Target, a bacterial DUF4399 domain-containing protein: MSDRTRWWMTAMAVVMIGAVACGGGGEEPMPAEDPMEDAPGPAEDRSSMTPSVGFVSPTDGANVSSPVSMEFIVSNYNVSPVPQEVETPRQGMGHHHVGIDTECLPVGEVVPQGDPWVHFGDGSTTFETMLEPGEHTLTLQLGDDEHRTQEGLCTTVTITVE

Starting design, an 81-residue minibinder: MREVRIYSQTFDFGAPPTSEGRARARVDDEEEEVRLRYEDGVGRIRFRGEPIPRLRRRREDFDSYNRLWWELLLELEEELQ

The site lay along two target strand segments, W117 to F120 and T126 to T129, and their neighbouring loops. The target offered nonpolar surface at P67, V118, F120, F127 and M130, with acidic side chains at D115, D122, E128 and E132. The starting binder met it mainly with its first strand and its helix.

All structures and binding effects described here were computed, not measured. In each round, a script changed the template, meaning the best design up to that point. Target residues are identified as such; all others belong to the binder.

## Round 1: F11->M/R67->N

F11, on the first strand, rested against target F127, and R67, on the helix, formed a salt bridge with target E128. The complex bearing F11->M/R67->N was predicted to be looser than the template's, and the changes were dropped.

The variant could not be placed reliably on the target. Losing an aromatic contact, a charge pair or both may have been responsible.

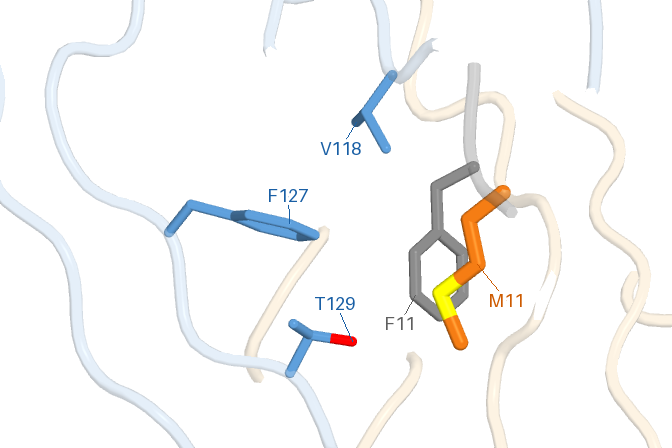
F11->M overlaid on the template's pose near target V118, F127 and T129, with the old side chain gray, the new one orange and target residues blue. Each close-up shows one of several predicted models, with close polar atoms joined by dashes; the text goes by what most predictions agree on, which may be fewer bonds.

## Round 2: Q9->I/W70->M

Q9, on the first strand, hydrogen-bonded to target T129 and the backbone of target M130, and also lay against the latter. W70, on the helix, touched target P67 and M130. According to the model, Q9->I/W70->M likely enhanced binding greatly, and the variant became the template.

I9 kept the contact with target M130 without the hydrogen bonds. M70 reached target P67, E128, T129 and M130, and L74 joined in against target M130. Flexible methionine may have let the helix settle better than tryptophan did, although either change could have supplied the gain.

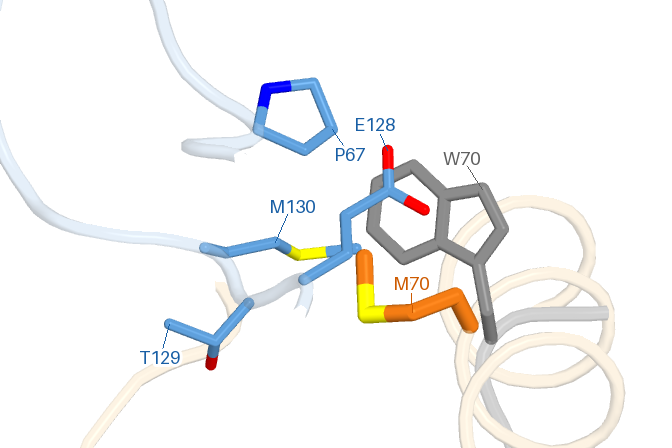
W70->M beside target P67, E128, T129 and M130.

## Round 3: D12->T/F13->K

On the first strand, D12 only grazed target Q113 and H119. F13 sat against target V118, F120 and F127 and made backbone hydrogen bonds with target H119, G121 and D122. Put simply, D12->T/F13->K was expected to make the binder stick less tightly, so the template stood.

Neither new residue held a steady contact, and the binder shifted. T10 lost its hydrogen bond to target D115, while R22 gained a salt bridge to that residue. A charged lysine probably suited the nonpolar patch poorly, though T12 may have contributed.

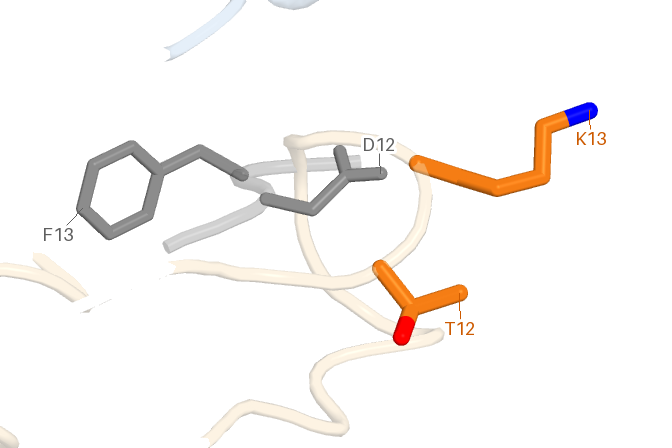
D12->T/F13->K, with the old binder overlaid on the new pose.

## Round 4: T10->F/F13->Y

T10, on the first strand, touched target G114 and hydrogen-bonded to target D115, while F13 covered target V118, F120 and F127. Following T10->F/F13->Y, predicted binding was essentially unaltered, and the template was kept.

F10 leaned on target D115 without the hydrogen bond. Y13 retained the backbone bonds and touched target V118, H119 and F120. I9 also reached target T129, and R24 formed a salt bridge with target D115. Another aromatic ring seemed acceptable at position 13, though opposing effects of the two changes could have cancelled.

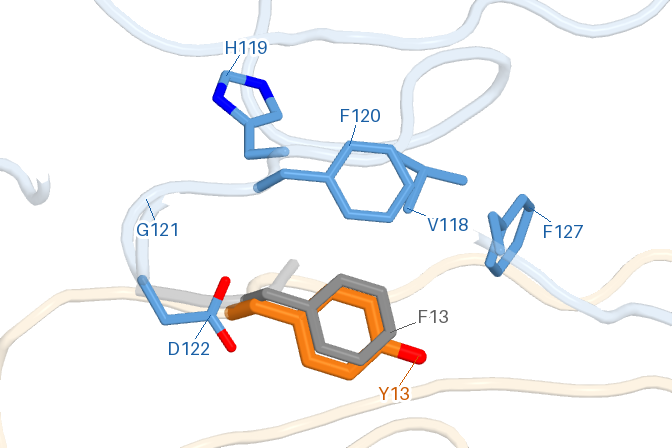
F13->Y among target V118, H119, F120, G121, D122 and F127, with the old binder overlaid on the new pose.

## Round 5: N66->Y/M70->L

On the helix, N66 touched target F127 and E128 and hydrogen-bonded to the latter's backbone. M70 lay across target P67 and E128 to M130. Set against the template, the N66->Y/M70->L variant was predicted to bind far more weakly and was discarded.

No dependable pose emerged. Tyrosine may have been too large to reproduce asparagine's hydrogen bond, and branched leucine may have fitted less well than methionine.

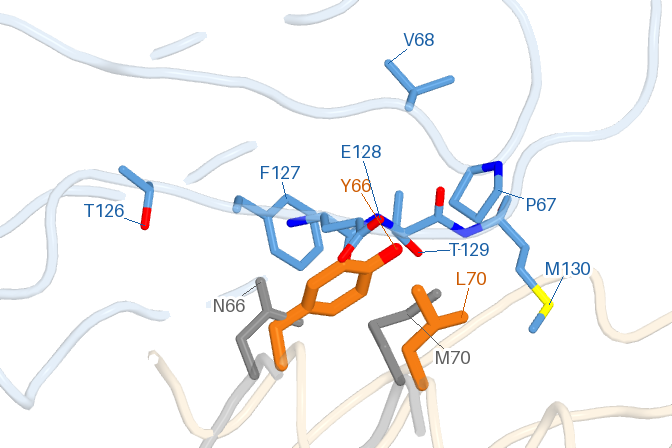
N66->Y/M70->L overlaid on the template's pose near target P67, V68 and T126 to M130.

## Round 6: N66->F

Here only N66 changed, giving up the amide that bonded to the backbone of target E128 beside target F127. The complex bearing N66->F was computed to be far looser than the template's, and the change was rejected.

The binder's placement was again uncertain. An aromatic ring at this position was enough to do the damage, probably by adding bulk and removing the hydrogen bond. That made Y66 a plausible culprit in round 5, without clearing L70.

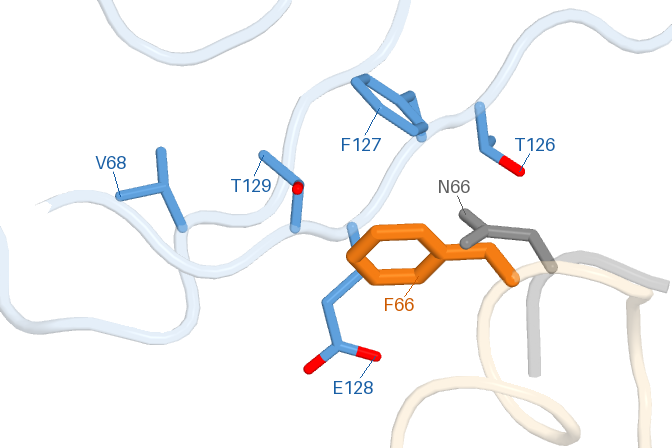
N66->F overlaid on the template's pose near target V68 and T126 to T129.

## Round 7: Y65->H/M70->W

Y65, on the helix, brushed target D122, while M70 contacted target P67, E128, T129 and M130. From what the model said, Y65->H/M70->W likely diminished binding sharply, leaving the template in place.

There was no trustworthy pose to inspect. The result agreed with round 2 in suggesting that methionine fitted better than tryptophan, but neither round changed position 70 alone.

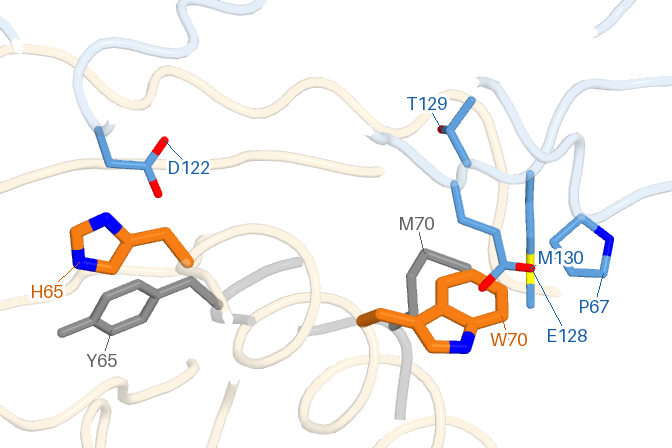
Y65->H/M70->W with target P67, D122, E128, T129 and M130.

## Round 8: S8->V/I9->T

On the first strand, S8 had no lasting contact with the target, and I9 rested on target M130. In short, S8->V/I9->T was predicted to make the binder stick more tightly, and both changes entered the template.

V8 paired its backbone with that of target M130. T9 hydrogen-bonded to target D115, and T10 switched its hydrogen bond from that residue to the backbone of target W117. E31 also came near target E132, a potentially repulsive pairing. Valine and threonine both favor extended strands, so together they may have aligned this stretch better with the target.

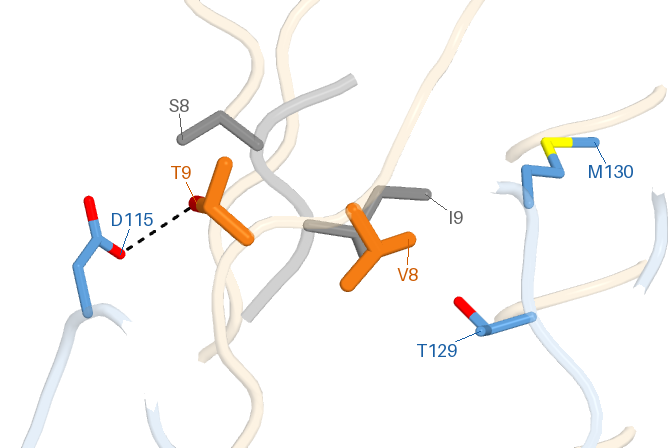
S8->V/I9->T beside target D115, T129 and M130.

## Round 9: Y65->F

This change removed only the hydroxyl of Y65, the helix residue in marginal contact with target D122. Following Y65->F, modelled binding was greatly enhanced, and the variant became the template.

F65 itself made no steady target contact. New packing appeared elsewhere: T9 with target D115, F11 with target V118, and loop residue P16 with target Q84. The benefit therefore seemed indirect, perhaps because a less polar ring helped seat the first strand.

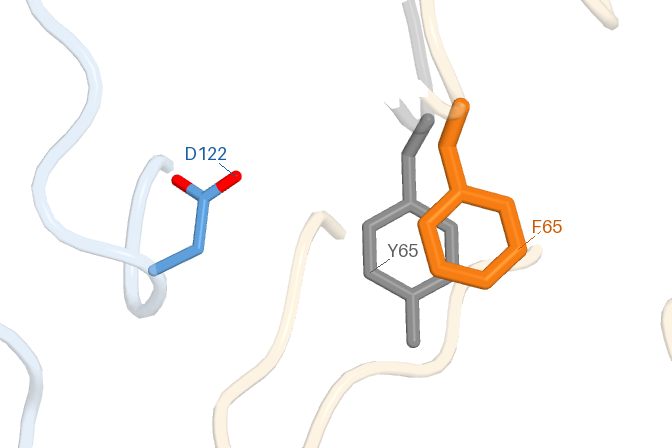
Y65->F near target D122.

## Round 10: N66->M

N66 still lay against target F127 and bonded to the backbone of target E128. Compared with the template, the N66->M variant was expected to bind far more weakly, so asparagine stayed.

The model found no convincing arrangement of the complex. Since a flexible side chain fared as poorly as the rings, the likely requirement was a small polar group able to bond to the target backbone.

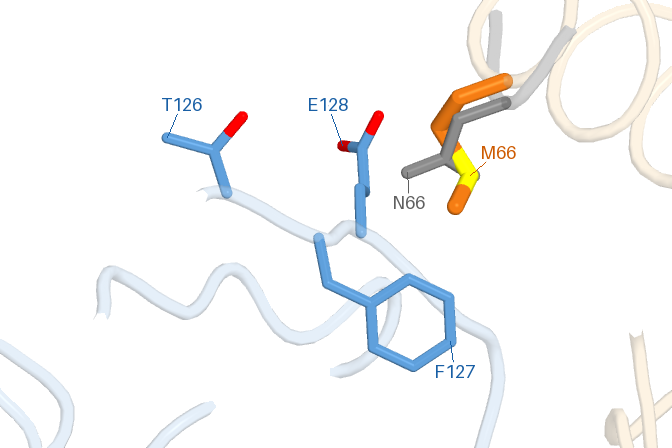
N66->M overlaid on the template's pose near target T126, F127 and E128.

## Round 11: R5->A/Y7->G

Early in the first strand, R5 touched target P133, and Y7 lay against target L131 and E132. The complex bearing R5->A/Y7->G was predicted to be much looser than the template's, and neither change was kept.

The variant had no reliable pose. Both changes stripped away packing surface, and glycine may also have destabilized the strand.

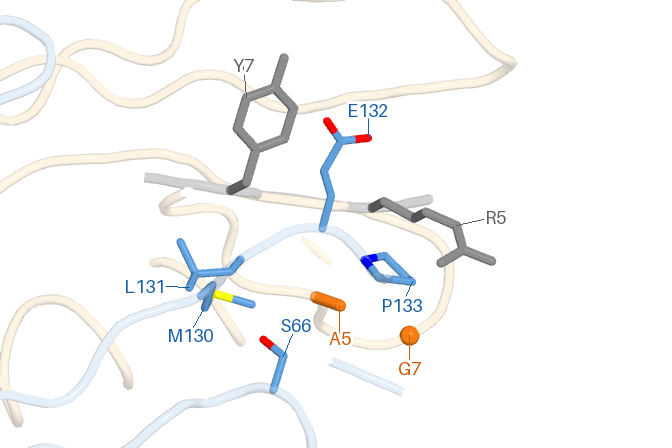
R5->A/Y7->G overlaid on the template's pose near target S66 and M130 to P133.

## Round 12: F11->K/E77->D

F11 contacted target V118 and F127 and shared a backbone hydrogen bond with target H119. E77, on the helix, just reached target M130. By the model's account, F11->K/E77->D likely diminished binding severely, and the template stood.

K11 retained only the contact with target F127, and D77 held none steadily. T10 lost its packing on target D115 and its bond to target W117, while P16 left target Q84. Together with round 1, this suggested that position 11 needed its ring, although both rounds included a second change.

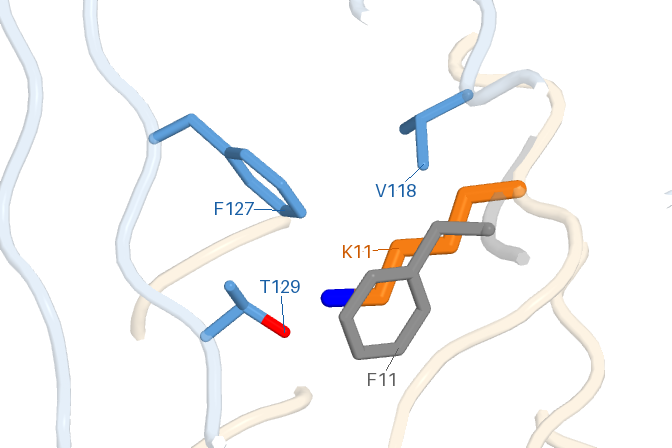
F11->K beside target V118, F127 and T129.

## Round 13: R22->K/R26->A

On the second strand, R22 skimmed target D115, and R26 formed a salt bridge with target E132. Put simply, R22->K/R26->A was predicted to make the binder stick far less tightly, so both arginines remained.

The variant's position could not be established. Lysine preserved the charge at position 22, making the removal of R26 the likelier cause, especially with E31 also near target E132. Neither change was tested alone.

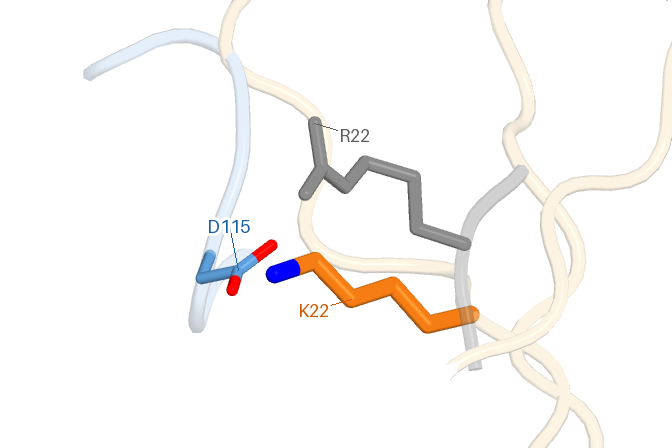
R22->K overlaid on the template's pose near target D115.

## Round 14: E78->R

E78, near the end of the helix, had no persistent contact with the target. Following E78->R, computed binding was reduced, and the change was dropped.

R78 made no steady contact either, so the interface did not explain the result. Reversing the charge may have disturbed the binder itself.

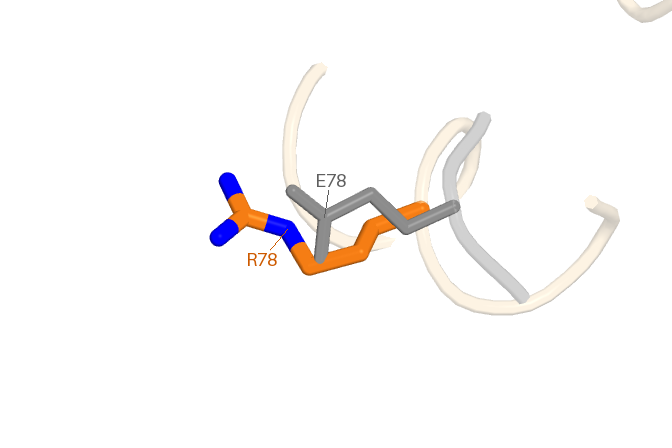
E78->R, with no target residue close enough to be drawn.

## Round 15: Y7->F/F13->R

Y7 rested on target L131 and E132. F13 touched target V118, F120, D122 and F127 while making its backbone hydrogen bonds. Against the template, the Y7->F/F13->R variant was predicted to bind far more weakly and was set aside.

F7 kept tyrosine's contacts. R13 still touched target V118, F120 and F127 but lost the backbone bonds. T9 stopped packing on target D115, and T10 lost its contacts with target G114 and W117, although R5 gained a bond to the backbone of target E162. As in round 3, a positive charge at position 13 seemed the more probable cause.

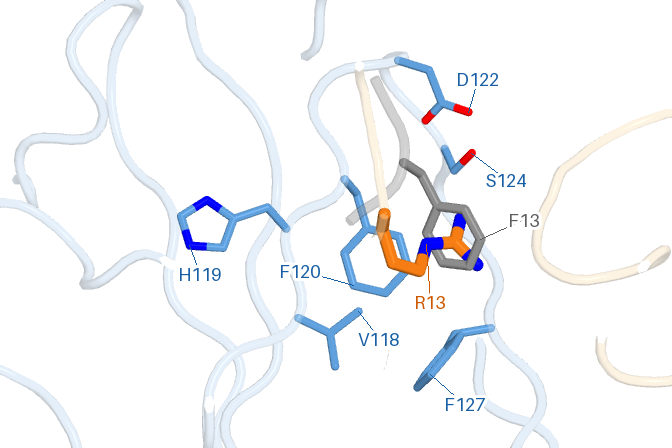
F13->R among target V118, H119, F120, D122, S124 and F127.

## Round 16: I6->V/Y7->R

On the first strand, I6 touched target M130, and Y7 touched target L131 and E132. The complex bearing I6->V/Y7->R was modelled as far looser than the template's, and the template was retained.

No credible pose resulted, so there was no evidence that R7 paired with target E132. Losing the ring, shortening the side chain against target M130, or both may have been to blame.

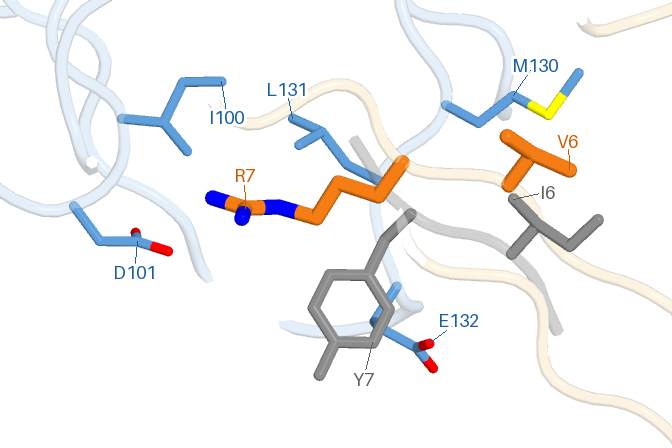
I6->V/Y7->R with target I100, D101, M130, L131 and E132.

## The best design

The best design came from round 9 and differed from the start by S8->V/Q9->T/Y65->F/W70->M. It was predicted to bind far better than the starting design, with a confidently modelled interface.

Final sequence: MREVRIYVTTFDFGAPPTSEGRARARVDDEEEEVRLRYEDGVGRIRFRGEPIPRLRRRREDFDSFNRLWMELLLELEEELQ

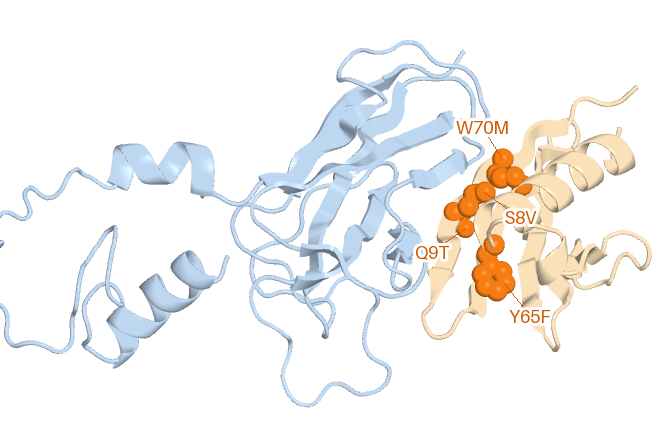
The whole final complex, with the target pale blue, the binder pale orange and side chains that differ from the start as orange spheres.

## What the target wanted

The predictions favored a first strand secured by backbone hydrogen bonds, from V8 at target M130 to F11 and F13 along target H119 to D122. Valine at 8 and threonine at 9 helped as a pair, with T9 and T10 bonding to target D115 and W117. Aromatic rings appeared preferable at 11 and 13, over target V118, F120 and F127, and at 7, beside target L131 and E132. Every variant with lysine or arginine at those aromatic positions fared worse, though always alongside another change.

On the helix, the clearest predicted preferences were asparagine at 66, where larger nonpolar replacements were very costly, and phenylalanine over tyrosine at 65. Methionine at 70, clustered with L73 and L74 around target M130, was also favored, on evidence from paired changes. The predictions further supported keeping the second-strand arginines, particularly R26 opposite target E132, and avoiding arginine at 78, even though that position made no steady contact with the target.